The target is a winged helix-turn-helix transcriptional regulator from Cetobacterium.

Target sequence: MKLSKTNLKLLNFINENPGLTQSEIGAKLNLSKGTISTFIKIAKNSNYVFEIKKETKIKLHPTRSGKNLFLENSLKNLIENKKAK

Starting minibinder sequence: SLLENALTIAVPYAVRAGEKFDQIEALGEGDEDYDKLMREYKHNMRMAKKYLRMAQRELAKMKDKNSDLYKQHKRFIENLKKVIDDDEADMQ

Structure prediction before any mutation:
């Protein structure tokens, strides 16, 4: 299953900043609670992220599949960005 | 560039190593395919590390360490290394 460009940016953010709550992600990216909640549902169902409860907070982490997608997309962007310059 | 070529080779090996790790975890030590999957995991991990080290050496040769290009490559290399290290730690 493929994620939208916006959802890929959210996944990349979670990969680079694991252990944040939904509220923290929304604040950092200036996105609504509904937008973040919808993404997290999709990403959990696709096995790209998972939740850990720590100190009464629910924190988001990438799965191995999420990490792999992150690496593949990041490599593509790294190479394409160089060619554009 | 040699750096980008090394990363282009390293990432597929790192991805395959993770896929082999997941397969090993699902099967368990008693499965007849366990030893084969473990050898494949180790091969992919060895190759991923080889090309990661090559990319790290090429990164060190870059002259402008304040450029956006240097920072982008460094950040990617750090992210790749973390994925590899996390898988290795979990495999024990």
């Amino acid at each position: 299953m493929k994620l939208s460009k916006t959802n890929l940016k959210l996944l990349n953010f979670i990969n680079e900043n694991p252990g944040l709550t939904q509220s923290e992600i929304g604040a950092k990216l200036n996105l609504s609670k509904g937008t973040i909640s919808t993404f997290i549902k999709i990403a959990k169902n696709s096995n790209y992220v998972f939740e850990i409860k720590k100190e009464t907070k629910i924190k988001l982490h990438p799965t191995r599949s999420g990490k792999n997608l992150f690496l593949e997309n990041s490599l593509k962007n790294l190479i394409e960005n160089k060619k554009a310059k | 560039s040699l750096l980008e070529n090394a990363l282009t080779i390293a990432v597929p090996y790192a991805v395959r190593a993770g896929e082999k790790f997941d397969q090993i975890e699902a099967l368990g030590e008693g499965d007849e395919d366990y030893d084969k999957l473990m050898r494949e995991y180790k091969h992919n991990m060895r190759m991923a590390k080889k090309y990661l080290r090559m990319a790290q050496r090429e990164l060190a040769k870059m002259k402008d360490k304040n450029s956006d290009l240097y920072k982008q490559h460094k950040r990617f290399i750090e992210n790749l290394k973390k994925v590899i290290d996390d898988d290795e730690a979990d495999m024990q």

Every structure and outcome below reflects a computational model's view of the interface, and none is a laboratory measurement.

The starting design is the first template, the best design so far against which a mutant is compared. Its E4 forms a salt bridge with target K82, its R75 pairs with target E16, and its F76 rests against target L71, S74, L75 and L78. Is binding diminished in the E4H, R75F, F76D mutant?

Prediction: Yes, greatly diminished, and the template stays. The binder shifts, with H4 meeting target L78, F75 meeting target N12 and F70, and D76 hydrogen bonding to target S74. Binder H73 loses target L78. A carboxylate among leucines is probably costly, though the mutations are not tested separately.

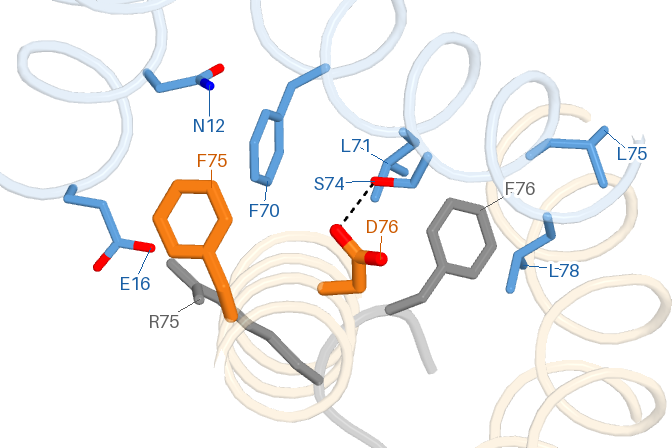
Binder mutations F76D and R75F, with old side chains in gray, new ones in orange, and target N12, E16, F70, L71, S74, L75 and L78 in blue. Each close-up shows one of several predicted models, with close polar atoms joined by dashes; a bond that most other predictions lack is treated as absent in the text.

Binder D87, in helix 3, forms a salt bridge with target R64. Could D87P give the binder a tighter hold on the target?

Prediction: No, the hold stays similar, and the template is kept. P87 hydrogen bonds to target R64 through its backbone. Other binder acids also pair with that arginine, which may make this charge dispensable.

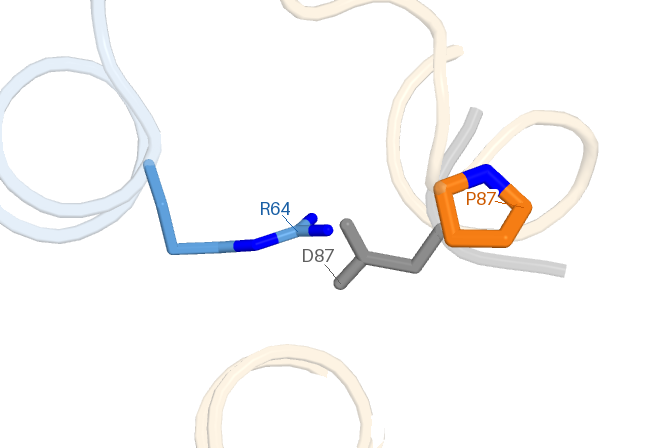
Binder mutation D87P beside target R64.

In binder helix 3, F76 covers target L71, S74, L75 and L78, while D86 pairs with target K67. Would F76W with D86W hurt how this binder sticks?

Prediction: Yes, it is expected to hurt badly, and neither is kept. The model cannot place this mutant reliably, so its contacts are unknown. The tryptophans may be too bulky for this face of the helix, but neither can be blamed individually.

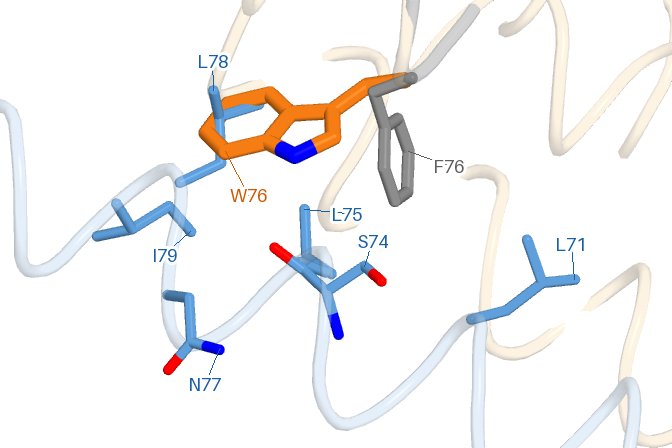
Binder mutation F76W, laid onto the template's pose, near target L71, S74, L75 and L78.

Binder G18, in helix 1, only grazes target R64, and binder H73, in helix 3, leans on target L78. Do G18S and H73L together affect binding?

Prediction: They don't appear to, so the template stands. S18 hydrogen bonds to target N68, and L73 still meets target L78. Binder E25 gains a salt bridge to target R64 while binder F76 loses target L78, so gains and losses may cancel.

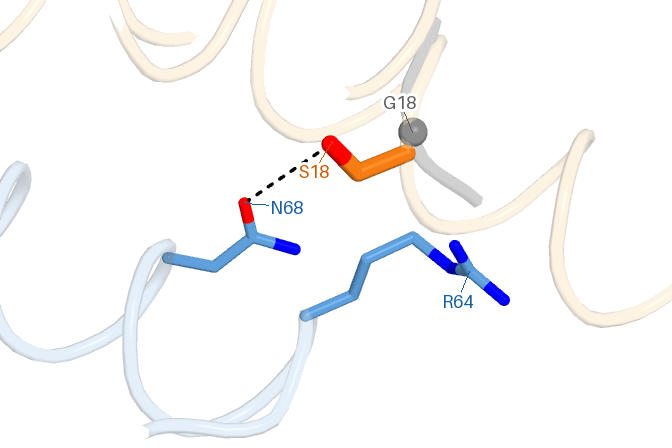
Binder mutation G18S with target R64 and N68.

Binder R75 reaches from helix 3 to pair with target E16. Is binding diminished in the R75M mutant?

Prediction: No, it is about the same, and the template is unchanged. The uncharged M75 hardly reaches target E16. The salt bridge seems to contribute little, as is common when water competes for both charges.

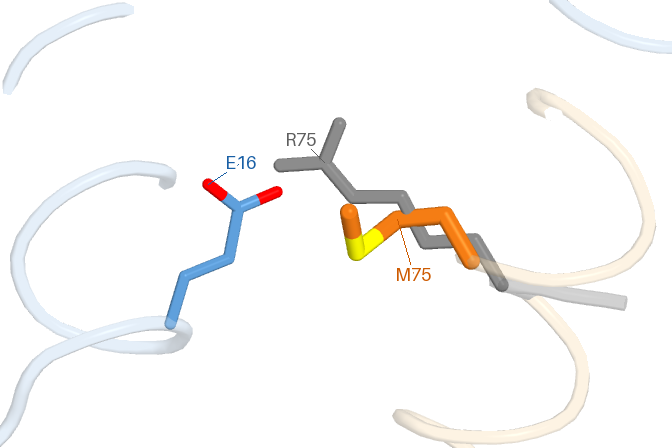
Binder mutation R75M near target E16.

Binder F21, in helix 1, lies against target R64. Could F21P tighten the binder's hold?

Prediction: No, the hold is much as before, and the mutation is not adopted. P21 has no lasting contact with the target, and binder D22 loses its salt bridge to target R64. The contacts do not explain why these losses, and a proline in a helix, cost so little.

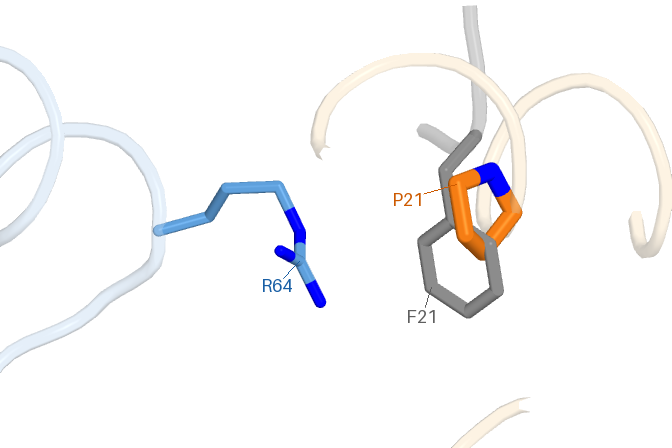
Binder mutation F21P with target R64.

Binder L7 lightly brushes target L75 and L78, binder G18 just reaches target R64, and binder R75 pairs with target E16. Would L7R, G18P and R75K together hurt binding?

Prediction: Yes, severely, and the template stays. No dependable bound arrangement emerges. R7 may bring a charge too close to the target's leucines, and P18 may distort helix 1. R75K seems the least likely cause, since methionine is tolerated there.

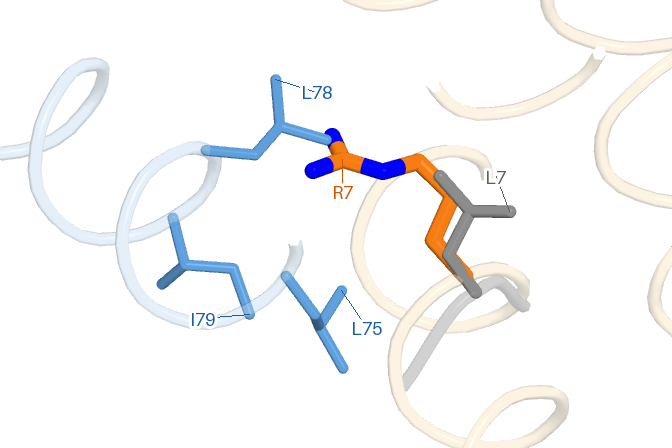
Binder mutation L7R, laid onto the template's pose, with target L75, L78 and I79.

Binder F21 contacts target R64, while Q72, in binder helix 3, skims target L78 and N81. Does combining F21N with Q72F affect binding?

Prediction: It seems to: binding weakens sharply, and both are dropped. The model finds no trustworthy placement for the binder, leaving no contacts to explain the result. Losing the F21 ring is unlikely to be the whole cause, given that F21P is tolerated.

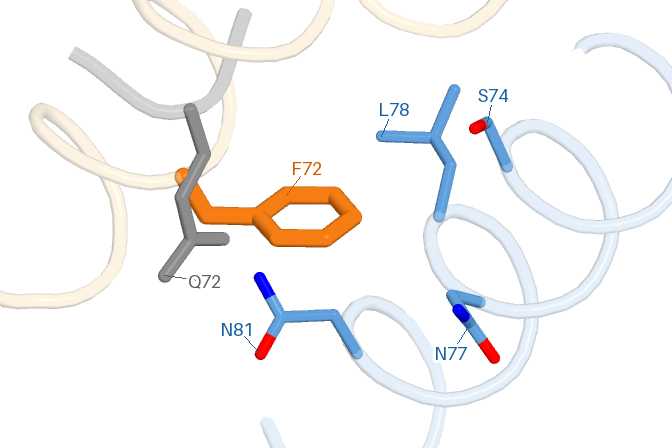
Binder mutation Q72F with target S74, N77, L78 and N81.

Binder S1, in the loop that begins the chain, makes only glancing contact with target K82, as binder G18 does with target R64. Is binding diminished in the S1D, G18Y mutant?

Prediction: Yes, diminished, so the template remains. D1 forms a salt bridge with target K82, and Y18 settles against target N68. These added contacts do not account for the decline. Tyrosine may fit poorly in the space left by glycine, but its effect is not isolated.

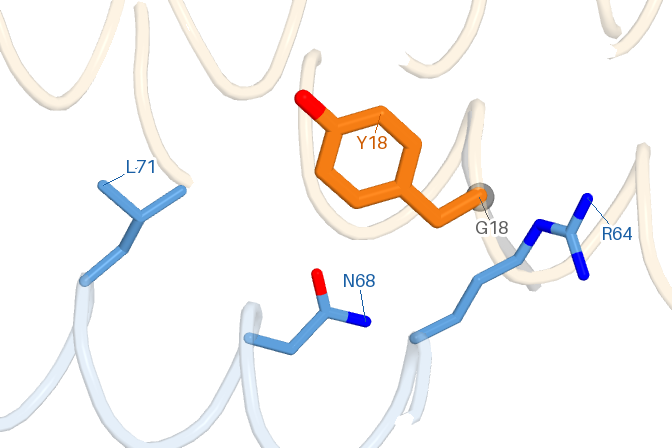
Binder mutation G18Y among target R64, N68 and L71.

In binder helix 3, F76 sits on target L71, S74, L75 and L78, and L80, a turn away, also touches target L71. Could F76I with L80W give a tighter hold?

Prediction: No, a looser hold, and neither is carried forward. I76 keeps target S74, L75 and L78, while W80 spreads over target N68, L71 and E72. Binder E4, L7 and Q72 gain packing, but binder V11 loses target L75 and binder N79 loses target F70. This rearrangement suggests that shape matters here as well as hydrophobicity.

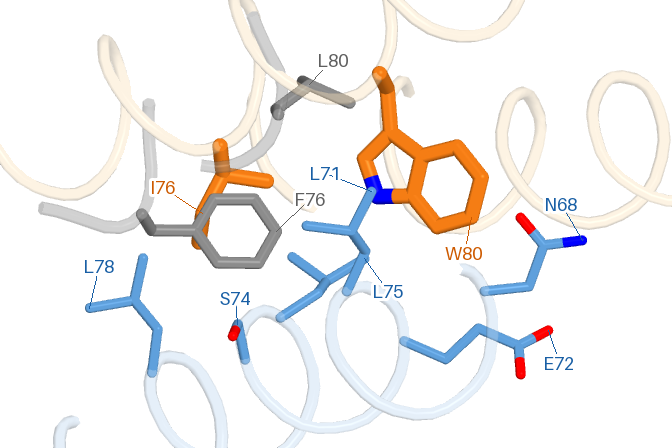
Binder mutations F76I and L80W with target N68, L71, E72, S74, L75 and L78.

The aromatic ring of binder F21 sits alongside target R64. Would F21I hurt how the binder sticks?

Prediction: No, it should actually help, and this mutant becomes the template. I21 still lies against target R64, and binder E25 gains a salt bridge to it. A compact hydrophobic side chain may support the arginine while leaving room for the acid. That bridge also appears with G18S and H73L without a net benefit, so it may be only part of the reason.

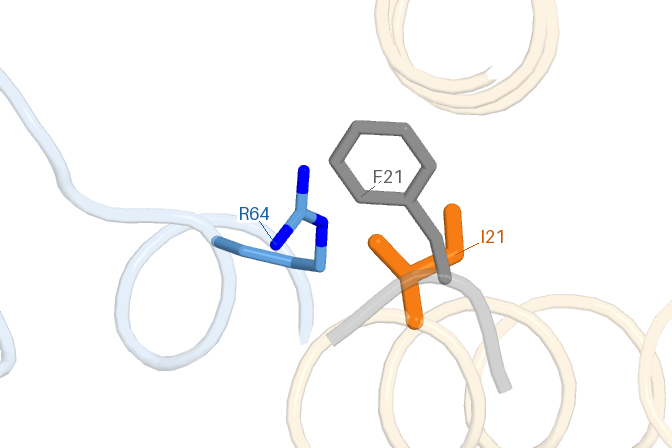
Binder mutation F21I next to target R64.

Binder D22 and D87 form salt bridges with target R64 from helices 1 and 3, respectively. Do D22W and D87Q together affect binding?

Prediction: They seem to: binding weakens greatly, and the F21I template stays. W22 scarcely meets target R64, and Q87 only brushes target R64 and N68. Earlier mutants lose one bridge or the other with little effect, so the trouble may be losing both without a good replacement, or the bulk of tryptophan.

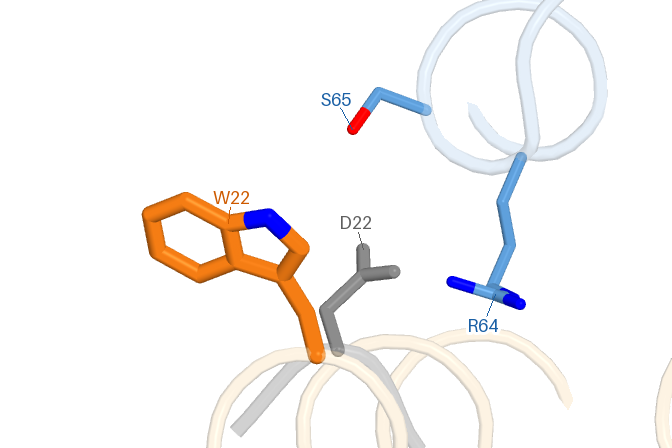
Binder mutation D22W with target R64 and S65.

In the current template, E4 in helix 1 has no persistent target contact, D22 pairs with target R64, and D86 pairs with target K67. Is binding diminished in the E4L, D22S, D86S mutant?

Prediction: No, it is enhanced, and all three mutations join the template. L4 nestles against target L78, I79 and K82, while S22 and S86 hydrogen bond to target R64 and K67, respectively. Binder N79 adds a hydrogen bond to target E16, and binder V83 now touches target K67. Leucine covering a hydrophobic patch is a plausible source of the gain, with the serines preserving polar contacts, but the credit belongs to the set.

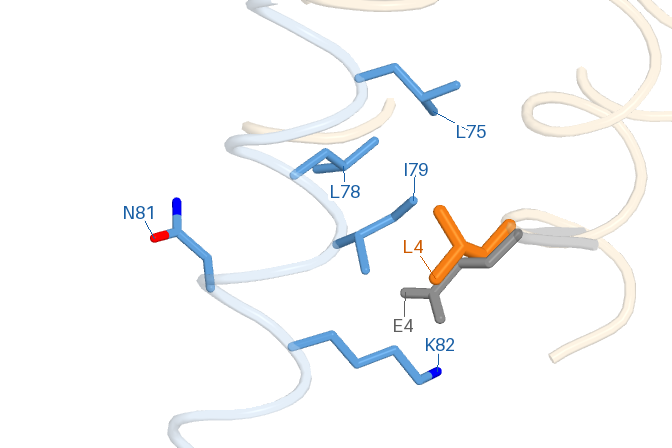
Binder mutation E4L with target L75, L78, I79, N81 and K82.

Binder S22, in helix 1, now hydrogen bonds to target R64. Could S22D, which restores the aspartate, give a tighter hold?

Prediction: No, the hold stays similar, and the template keeps its serine. D22 forms the salt bridge with target R64 again. The extra attraction may be offset by the cost of stripping water from a charged group, leaving either small polar residue adequate.

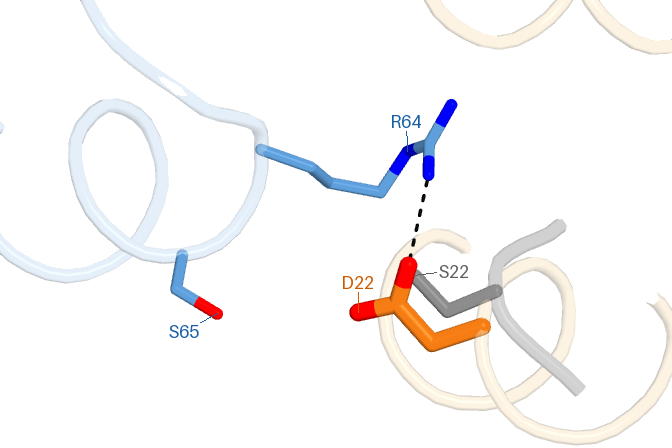
Binder mutation S22D beside target R64 and S65.

Target R64 makes a hydrogen bond with binder S22 and a salt bridge with binder D87. Would S22D together with D87Y hurt binding?

Prediction: No, it should help, and the template takes both. D22 lies against target R64 and pairs with its charge. Y87 rests along target R64 and K67, hydrogen bonding to the R64 backbone and to target N68. Since S22D alone changes little, tyrosine probably drives the gain, perhaps with support from D22. Its ring suits the long carbon stems of arginine and lysine, and its hydroxyl suits nearby polar groups.

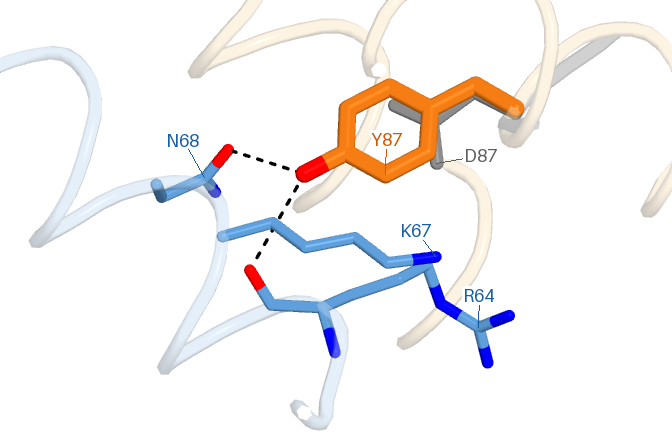
Binder mutation D87Y with target R64, K67 and N68.

Binder H73, in helix 3, still leans on target L78. Does H73L alone affect binding?

Prediction: It doesn't appear to, and histidine stays in the template. L73 touches the same target leucine and finds no new partner. As the earlier pairing with G18S also suggests, extra hydrophobicity here seems to offer little.

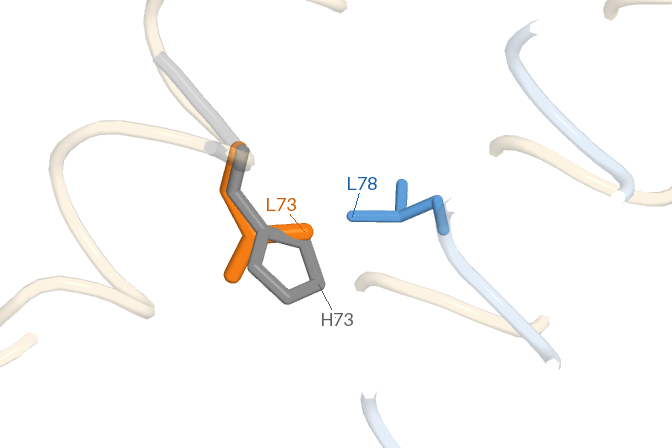
Binder mutation H73L next to target L78.

Binder V15, in helix 1, touches target N68 and E72 and makes a backbone hydrogen bond to N68. In binder helix 3, V83 contacts target K67 and L71, and S86 hydrogen bonds to that lysine. Is binding diminished in the V15I, V83L, S86D mutant?

Prediction: Yes, diminished, and the template is retained. I15 keeps target N68 but loses E72, L83 keeps the valine's partners, and D86 forms a salt bridge with target K67. Binder F76 regains target L71, but binder Y87 loses its packing with target K67, and binder N79 its hydrogen bond to target E16. The larger side chains may nudge the helices, or D86 may draw the lysine away from the tyrosine; this mutant cannot distinguish between them.

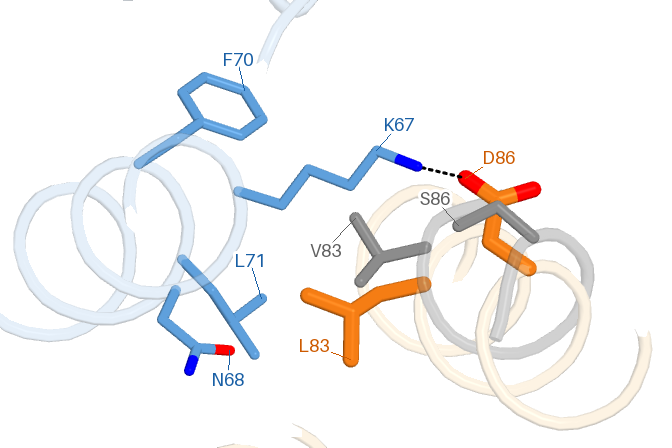
Binder mutations V83L and S86D with target K67, N68, F70 and L71.

The best design overall carries E4L, F21I, D86S and D87Y, with position 22 back at its original aspartate. It is predicted to bind far better than the starting design, and its interface is modelled with confidence.

Final sequence: SLLLNALTIAVPYAVRAGEKIDQIEALGEGDEDYDKLMREYKHNMRMAKKYLRMAQRELAKMKDKNSDLYKQHKRFIENLKKVIDSYEADMQ

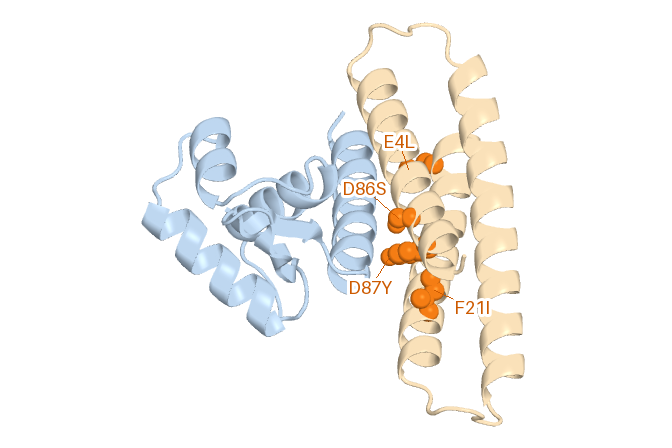
The whole final complex, with the target in pale blue, the binder in pale orange, and side chains that differ from the start as orange spheres.

The predictions favor a binder whose helices 1 and 3 cover the target's hydrophobic strip of L71, L75, L78 and I79 with nonpolar side chains. Binder L4, V11, F76, L80 and V83 do this, with V15 alongside on target N68 and E72. Every mutant that replaces binder F76 or enlarges V15, L80 or V83 fares worse, although each carries several mutations.

Around target R64, K67 and N68, the predictions favor packing combined with polar contacts: a compact hydrophobic isoleucine at binder position 21, a tyrosine at 87 that can both pack and hydrogen bond, and small polar residues at 22 and 86. Binder D22, E25 and D90 supply negative charge around target R64. Individual salt bridges often seem dispensable, and binder positions 73 and 75 tolerate leucine and methionine, respectively.

The predictions disfavor combinations that put charge beside the target's leucines at binder positions 7 or 76, introduce tryptophan at 22, 76, 80 or 86, or remove acids around target R64 without replacing their contacts. Mutants containing proline or tyrosine at binder position 18, or F21N with Q72F, also fare poorly. These cautions all come from combined mutations, so they apply most firmly to the combinations themselves.